# A nanobody against a DUF5659 domain

The target was a DUF5659 domain-containing protein from Bacillales, possibly represented here by a single domain. Its binding site combined strands bearing aromatic and aliphatic side chains, a helical segment near the N-terminus and neighbouring loops.

Target sequence: MTNLKVKERFYFSYSKKESDFLKEKGLFYITKAIHPQSNVCFTMWDRNEDLLTILKEFNQLHKNVN

Starting nanobody: QVQLQESGGGSVQPGGSLTLSCAASGYTDGIIAMGWFRQAPGKENEGVAAINISDGTPTYADSVKGRFTISRDNAKDTVYLRMNSLKPEDTAIYYCASLSYDYPDGGLSMYWGQGTQVTVSS

A model of the two together, with the target as the first chain:
Amino acid sequence: MTNLKVKERFYFSYSKKESDFLKEKGLFYITKAIHPQSNVCFTMWDRNEDLLTILKEFNQLHKNVN
Amino acid sequence: QVQLQESGGGSVQPGGSLTLSCAASGYTDGIIAMGWFRQAPGKENEGVAAINISDGTPTYADSVKGRFTISRDNAKDTVYLRMNSLKPEDTAIYYCASLSYDYPDGGLSMYWGQGTQVTVSS
């Protein structure tokens, strides 16, 4: 139940490459932590229009890399 | 389930200081981070500061860096936001929030306090 509100408001990145790309584009994460189940480091971001636009760019770059 | 209780809001003149407190209760073992968000009238809710519970590492919005300090009580699930050099644009309802993992496989959840008003005006 509460997970739907979290994913509607925030974006969680579990990829250092992705998080670094977002930072390079001028965004700032809300917090950085380690997921207690998987022990993977993640960053938490506001899910706003700037984030969504930059994520589309990131995904296009990685879709085209072979 | 986590309950969050804020306190410390109020009215101050520009240049003034306030300290907000947020106490977490309930099933706090899953708390990964705690922090503060704010919402001014007619504006979007924005992150202000957060603290990683395991190592105490703080993160701040650019608009508050150097003026606000987030900290936590070593012995309790309580975080503080010390706000110095307050400006009229800091006027907002401030919400405490926790990022928690709901064991065993419930995933990440956000819990929110009721909010406390901070007003900075001449």
């Amino acid at each position: 139940m509460t997970n739907l509100k979290v994913k509607e408001r925030f974006y969680f990145s579990y990829s250092k490459k992705e998080s670094d790309f977002l930072k390079e584009k001028g965004l700032f994460y809300i917090t950085k932590a380690i997921h207690p189940q998987s022990n993977v480091c993640f960053t938490m971001w506001d899910r706003n229009e700037d984030l969504l636009t930059i994520l589309k760019e990131f995904n296009q770059l990685h879709k085209n890399v072979n | 389930q986590v309950q969050l209780q804020e306190s410390g809001g109020g009215s101050v003149q520009p240049g003034g200081s306030l300290t907000l407190s947020c106490a977490a209760s309930g099933y706090t073992d899953g708390i990964i981070a705690m922090g503060w968000f704010r919402q001014a009238p007619g504006k979007e809710n924005e992150g202000v500061a957060a603290i990683n519970i395991s190592d105490g590492t703080p993160t701040y919005a650019d608009s508050v860096k150097g003026r606000f300090t987030i900290s936590r009580d070593n012995a309790k699930d309580t975080v503080y936001l010390r706000m110095n050099s307050l400006k009229p644009e800091d006027t907002a309802i401030y919400y405490c929030a926790s990022l928690s993992y709901d064991y065993p496989d419930g995933g990440l959840s956000m819990y929110w306090g009721q909010g406390t008003q901070v007003t900075v005006s001449s």

All structures and outcomes below are computational predictions, untested by experiment. Residues are numbered sequentially along each chain, not by an antibody scheme. Every replacement was made in the nanobody, and each design was compared with the parent sequence, meaning the best one so far.

## 1. N52->L and D105->N

N52 in CDR2 hydrogen-bonded to the backbone of target K32, and D105 in CDR3 to target Q37. With both replaced, predicted binding was far weaker, and no reliable pose emerged. Leucine's side chain cannot hydrogen-bond, a plausible cause, although neither replacement was tested alone.

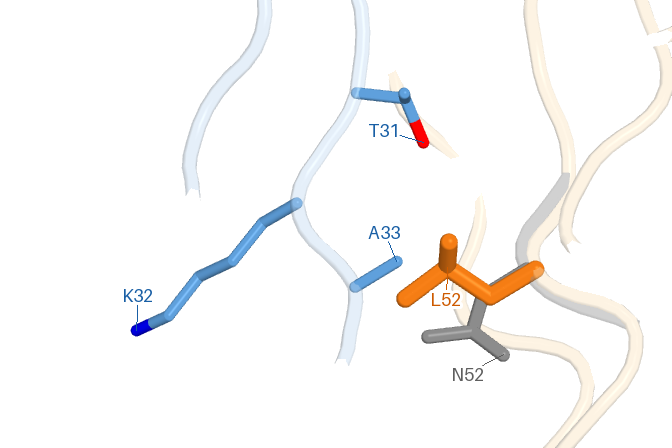
N52->L, overlaid on the parent pose near target T31, K32 and A33, with the old side chain gray, the new one orange and target residues blue. Only one of the repeated predictions is pictured each time, with dashes for its possible hydrogen bonds; some don't hold up in repeat predictions, and the text doesn't count them.

## 2. Y101->R

Y101 in CDR3 rested against the target loop of H35, P36 and Q37. Arginine was predicted to diminish binding sharply, leaving the pose uncertain. A flexible, charged chain was probably a poor substitute for a flat ring against histidine and proline.

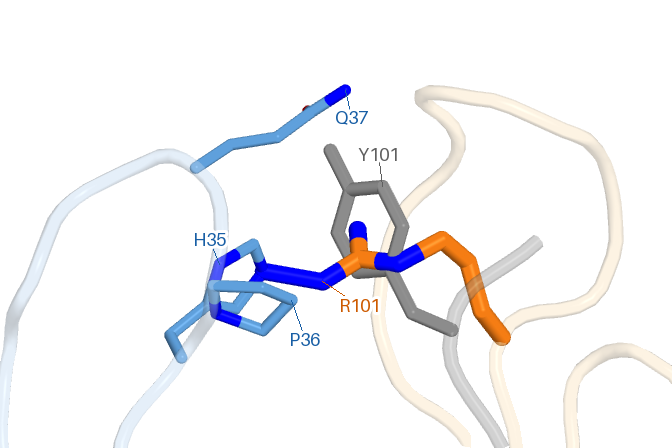
Y101->R beside target H35, P36 and Q37.

## 3. L99->F

L99 in CDR3 touched target F12 and F42. The modelled interface deteriorated. Phenylalanine met target F10, I30 and M44 instead, and the nanobody shifted, gaining some hydrogen bonds but losing the backbone bond from its N45 to target R9 and the contact of its I32 with target P36. The ring was apparently too bulky for the original arrangement.

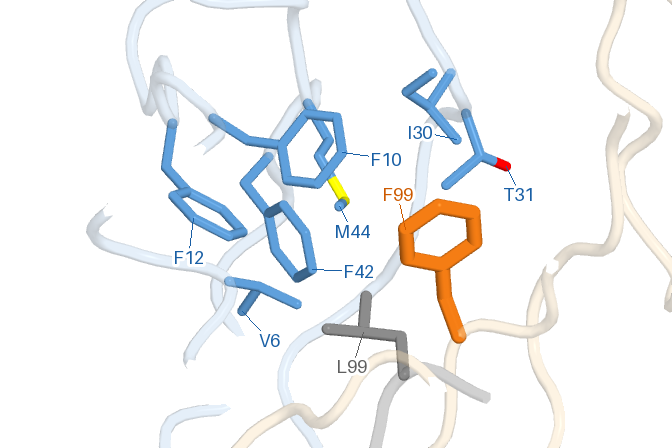
L99->F among target F10, F12, I30, F42 and M44.

## 4. G106->T and S109->N

In CDR3, G106 had no lasting target contact, while S109 grazed target N3 and V6. Predicted binding was essentially unchanged, and the parent sequence was kept. T106 found no steady partner and N109 only brushed target V6, suggesting that these peripheral side chains contributed little.

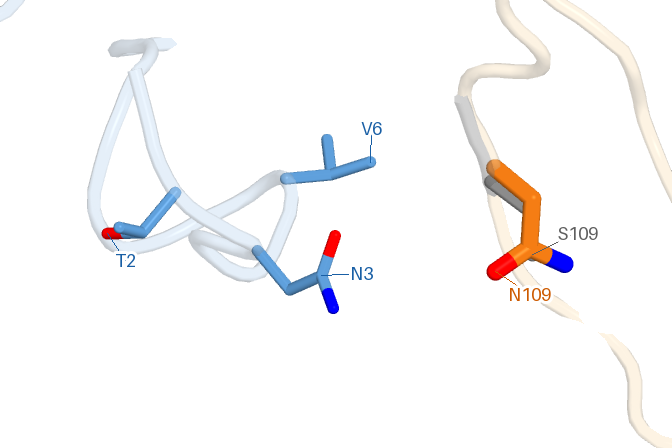
S109->N near target T2, N3 and V6.

## 5. I32->L and Y101->F

I32 in CDR1 contacted target P36, and Y101 covered target H35, P36 and Q37. The modelled interface improved, and this design became the parent sequence. L32 reached target F42 as well as P36, while F101 kept tyrosine's partners without its hydroxyl. Better nonpolar packing may explain the gain, but the two contributions could not be separated.

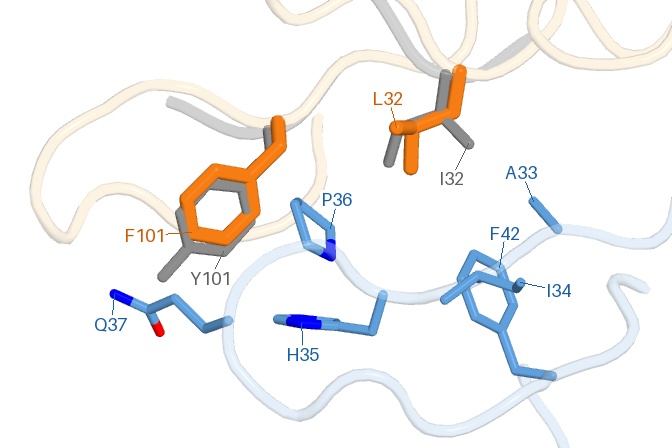
I32->L and Y101->F around target H35, P36, Q37 and F42.

## 6. M110->V

M110 in CDR3 lay against target V6, F10 and M44. Valine was predicted to boost binding and was carried forward. It retained target V6 and F10 but no longer reached M44. The contacts alone did not explain the gain; a compact, less flexible side chain may have settled more easily.

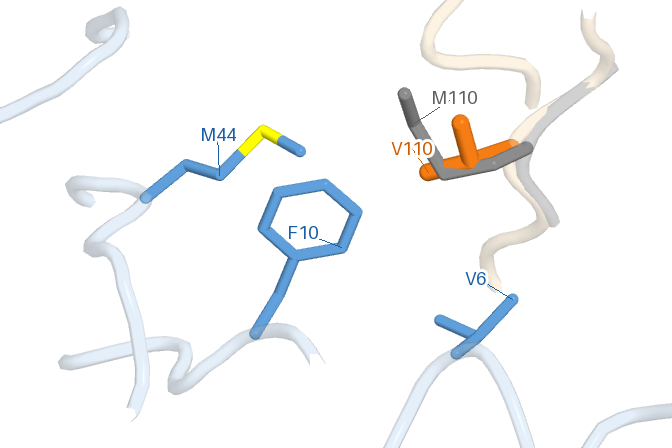
M110->V beside target V6, F10 and M44.

## 7. L108->F and V110->M

L108 in CDR3 nestled against target F12, H35 and F42, and V110 against target V6 and F10. Predicted binding was reduced. M110 regained target M44, but F108 lost target H35. Since this design also undid the preceding improvement, the ring at 108 could not be blamed alone.

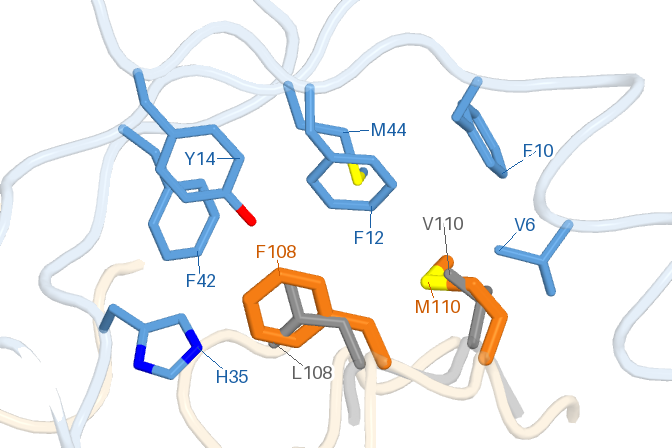
L108->F and V110->M among target V6, F10, F12, H35, F42 and M44.

## 8. F101->A, Y103->N and P104->L

F101 spanned target H35, P36 and Q37, while its CDR3 neighbours Y103 and P104 skimmed target P36 and Q37, respectively. Together, the replacements weakened predicted binding. A101 held only target P36, and N103 and L104 had no stable contacts. Losing the ring at 101 probably mattered most, and a new backbone hydrogen bond from binder G106 to target H35 did not compensate.

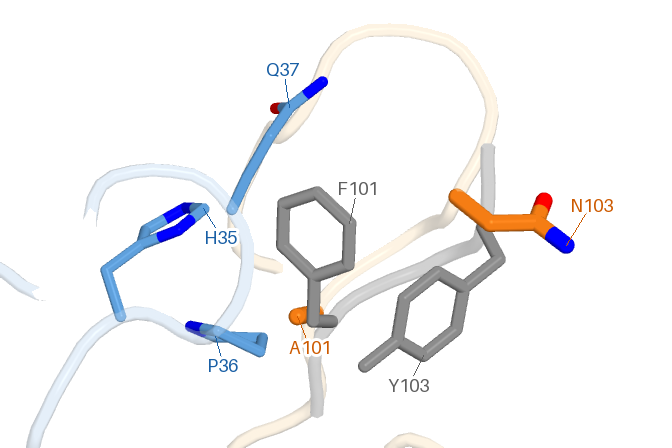
F101->A and Y103->N by target H35, P36 and Q37.

## 9. L32->Y and D105->L

L32 sat against target A33, P36 and F42, whereas D105 no longer had a steady partner in the parent sequence. The modelled interface deteriorated severely, with no dependable pose. Tyrosine may have crowded the space leucine occupied, though putting a hydrophobic residue at 105 could also have contributed.

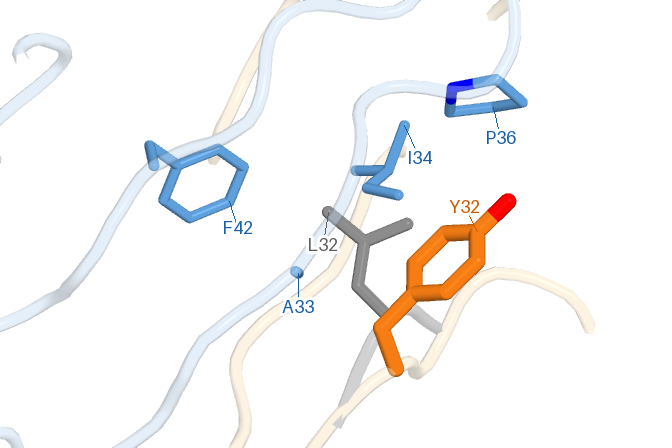
L32->Y near target A33, I34, P36 and F42.

## 10. A50->L, F101->Q and L108->M

A50 in CDR2 touched target I30, F101 covered target H35 through Q37, and L108 met target F12, H35 and F42. Predicted binding fell steeply, and the nanobody could not be placed with confidence. Added bulk at 50, loss of the ring at 101 and greater flexibility at 108 were all possible causes.

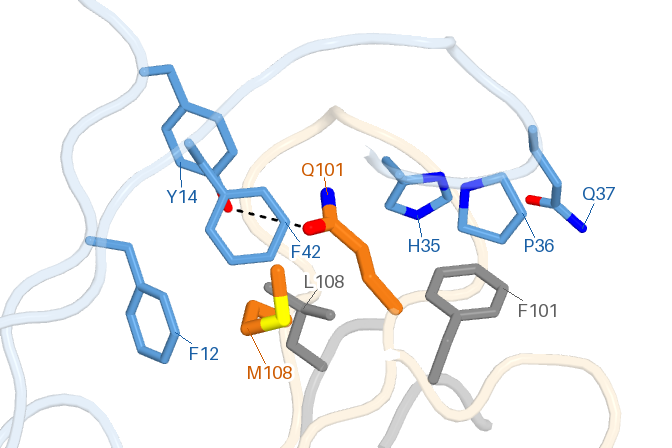
F101->Q and L108->M near target F12, H35, P36, Q37 and F42.

## 11. L99->Q, F101->T and L108->M

L99 contacted target F12, F42 and M44, L108 shared target F12 and F42, and F101 lay along the target's H35 loop. This combination was predicted to diminish binding greatly and gave no convincing pose. Two polar side chains had replaced hydrophobic ones, probably leaving the target's nonpolar surface poorly matched.

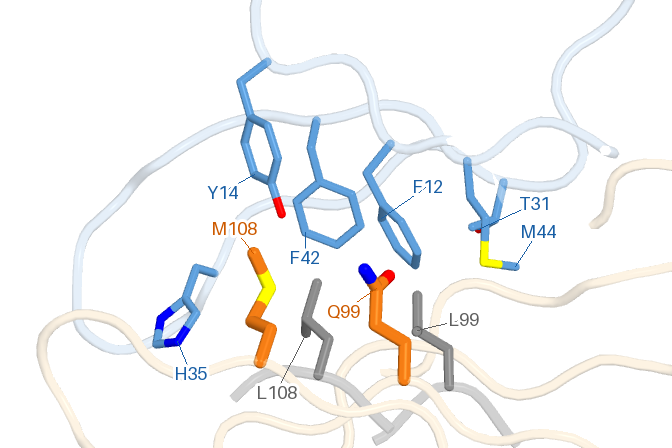
L99->Q and L108->M among target F12, H35, F42 and M44.

## 12. F101->Y, L108->Y and V110->M

The original residues touched the target at its H35 loop (F101), at F12, H35 and F42 (L108), and at V6 and F10 (V110). Predicted binding was much weaker, and the pose was unresolved. Y101 and M110 had both been accommodated in the starting nanobody, so suspicion fell mainly on the large, hydroxyl-bearing ring at 108.

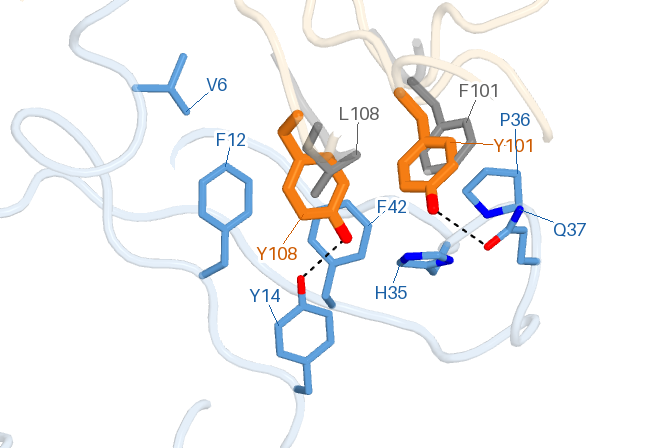
F101->Y and L108->Y near target F12, H35, P36, Q37 and F42.

## 13. L108->I

L108 bridged target F12, H35 and F42. With its isomer in place, the modelled interface deteriorated. I108 kept target F12 and H35 but missed F42, and framework W112 lost contact with target M1. Size and hydrophobicity were conserved, so branching nearer the backbone was the likely problem.

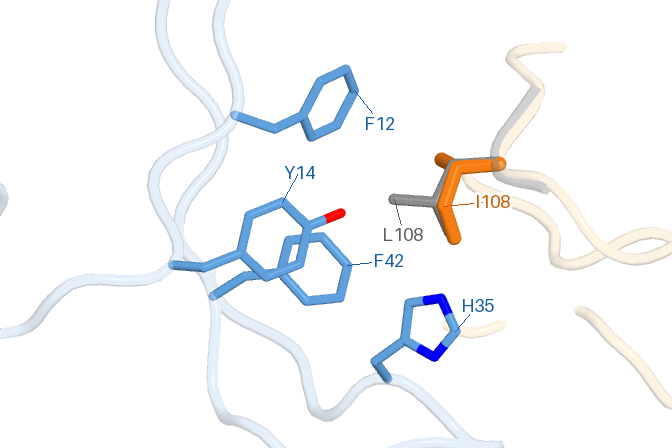
L108->I beside target F12, Y14, H35 and F42.

## 14. S54->K, P104->S and V110->M

S54 in CDR2 made no persistent contact, P104 grazed target Q37, and V110 touched target V6 and F10. Predicted binding stayed about level, and the parent sequence remained. K54 and S104 found no steady partners, M110 again reached target M44, and binder L108 lost target H35. Valine's advantage at 110 was perhaps modest, or the other replacements offset its loss.

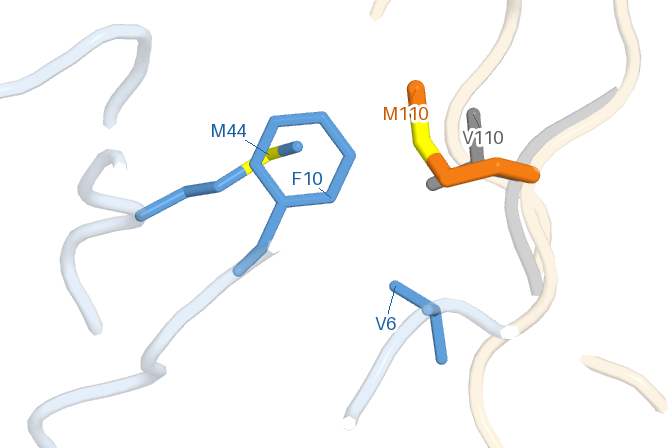
V110->M against target V6, F10 and M44.

## 15. L32->V, D105->E and S109->L

L32 contacted target A33, P36 and F42, D105 lacked a stable partner, and S109 brushed target V6. Predicted binding was greatly reduced. V32 kept target A33 and P36 but fell short of F42, E105 remained unengaged, and L109 leaned on target N3. The shortened side chain at 32 and a hydrophobic group against polar asparagine were both plausible liabilities.

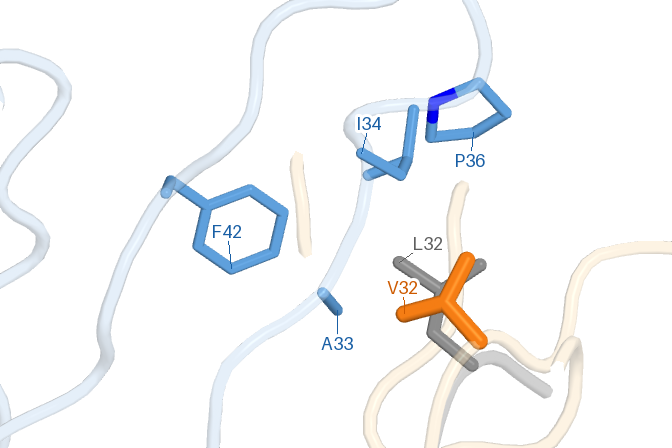
L32->V near target A33, P36 and F42.

## 16. P104->G, D105->E and S109->T

P104 and S109 made only glancing contact with target Q37 and V6, respectively, and D105 had no steady contact. Predicted binding was stronger, making this the new parent sequence. G104 had no lasting partner, E105 lightly touched target T2 and N3, and T109 target N3 and V6. Such faint contacts hardly explained the gain. Exchanging rigid proline for glycine may have let CDR3 settle differently, but no replacement was isolated.

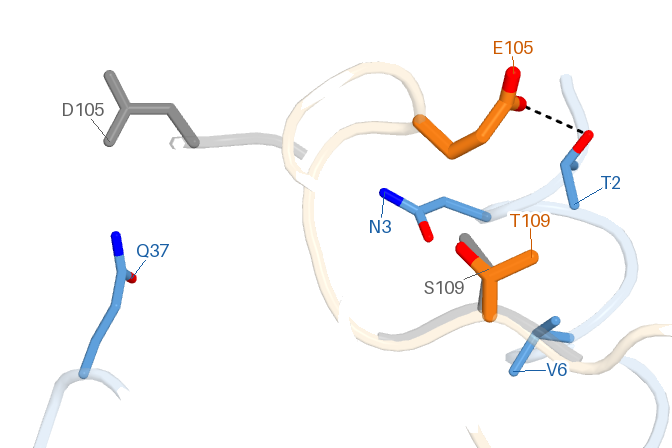
D105->E and S109->T near target T2, N3, V6 and Q37.

## 17. L108->M

L108 still lay against target F12, H35 and F42. Methionine was predicted to diminish binding and was not retained. It kept all three partners, and framework F37 gained target R9, so the contacts did not account for the decline. An unbranched, flexible chain may have fitted less snugly than leucine.

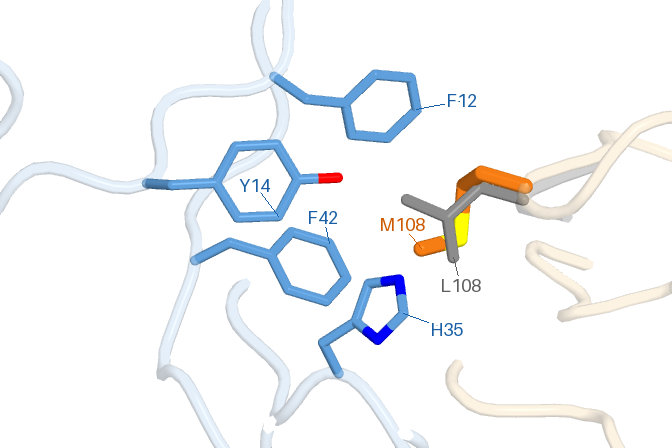
L108->M beside target F12, Y14, H35 and F42.

## What the predictions favor

Design 16 was the best overall, carrying I32->L, Y101->F, P104->G, D105->E, S109->T and M110->V. Its predicted binding was far stronger than that of the starting nanobody, although the modelled interface was only moderately certain.

Final nanobody: QVQLQESGGGSVQPGGSLTLSCAASGYTDGILAMGWFRQAPGKENEGVAAINISDGTPTYADSVKGRFTISRDNAKDTVYLRMNSLKPEDTAIYYCASLSFDYGEGGLTVYWGQGTQVTVSS

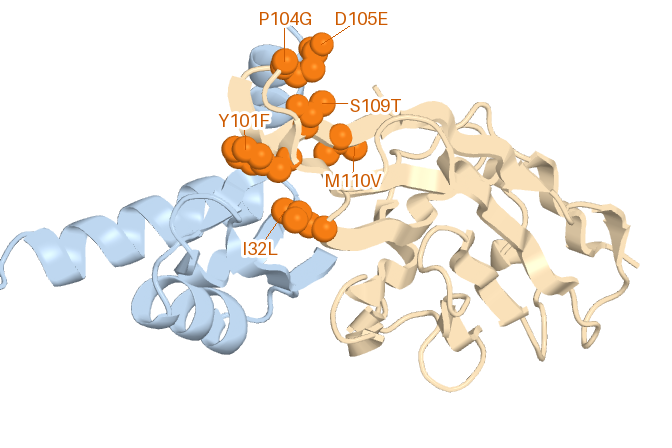
The final complex, with the target pale blue, the nanobody pale orange and side chains that differ from the start as orange spheres.

The predictions favor closely fitted hydrophobic side chains at the centre of this interface. Binder L32, L99 and L108 converged on target F42, and leucine was preferred at each, most clearly at 108, where even isoleucine and methionine fell short. Position 101 called for an aromatic ring against target H35, P36 and Q37, with phenylalanine in the best design. Compact valine at 110 suited target V6 and F10.

Around this centre, binder F37, A50, T59 and W112 covered target F10, Y29 and I30, while binder N45 and N52 hydrogen-bonded to target R9 and the K32 backbone; none of these binder residues was varied alone. Binder positions 104, 105 and 109 did well with small or polar residues. The predictions argue against rings at 32, 99 or 108, polar residues at 99, and small, polar or charged substitutes for the ring at 101, though several of these warnings rest on combined replacements.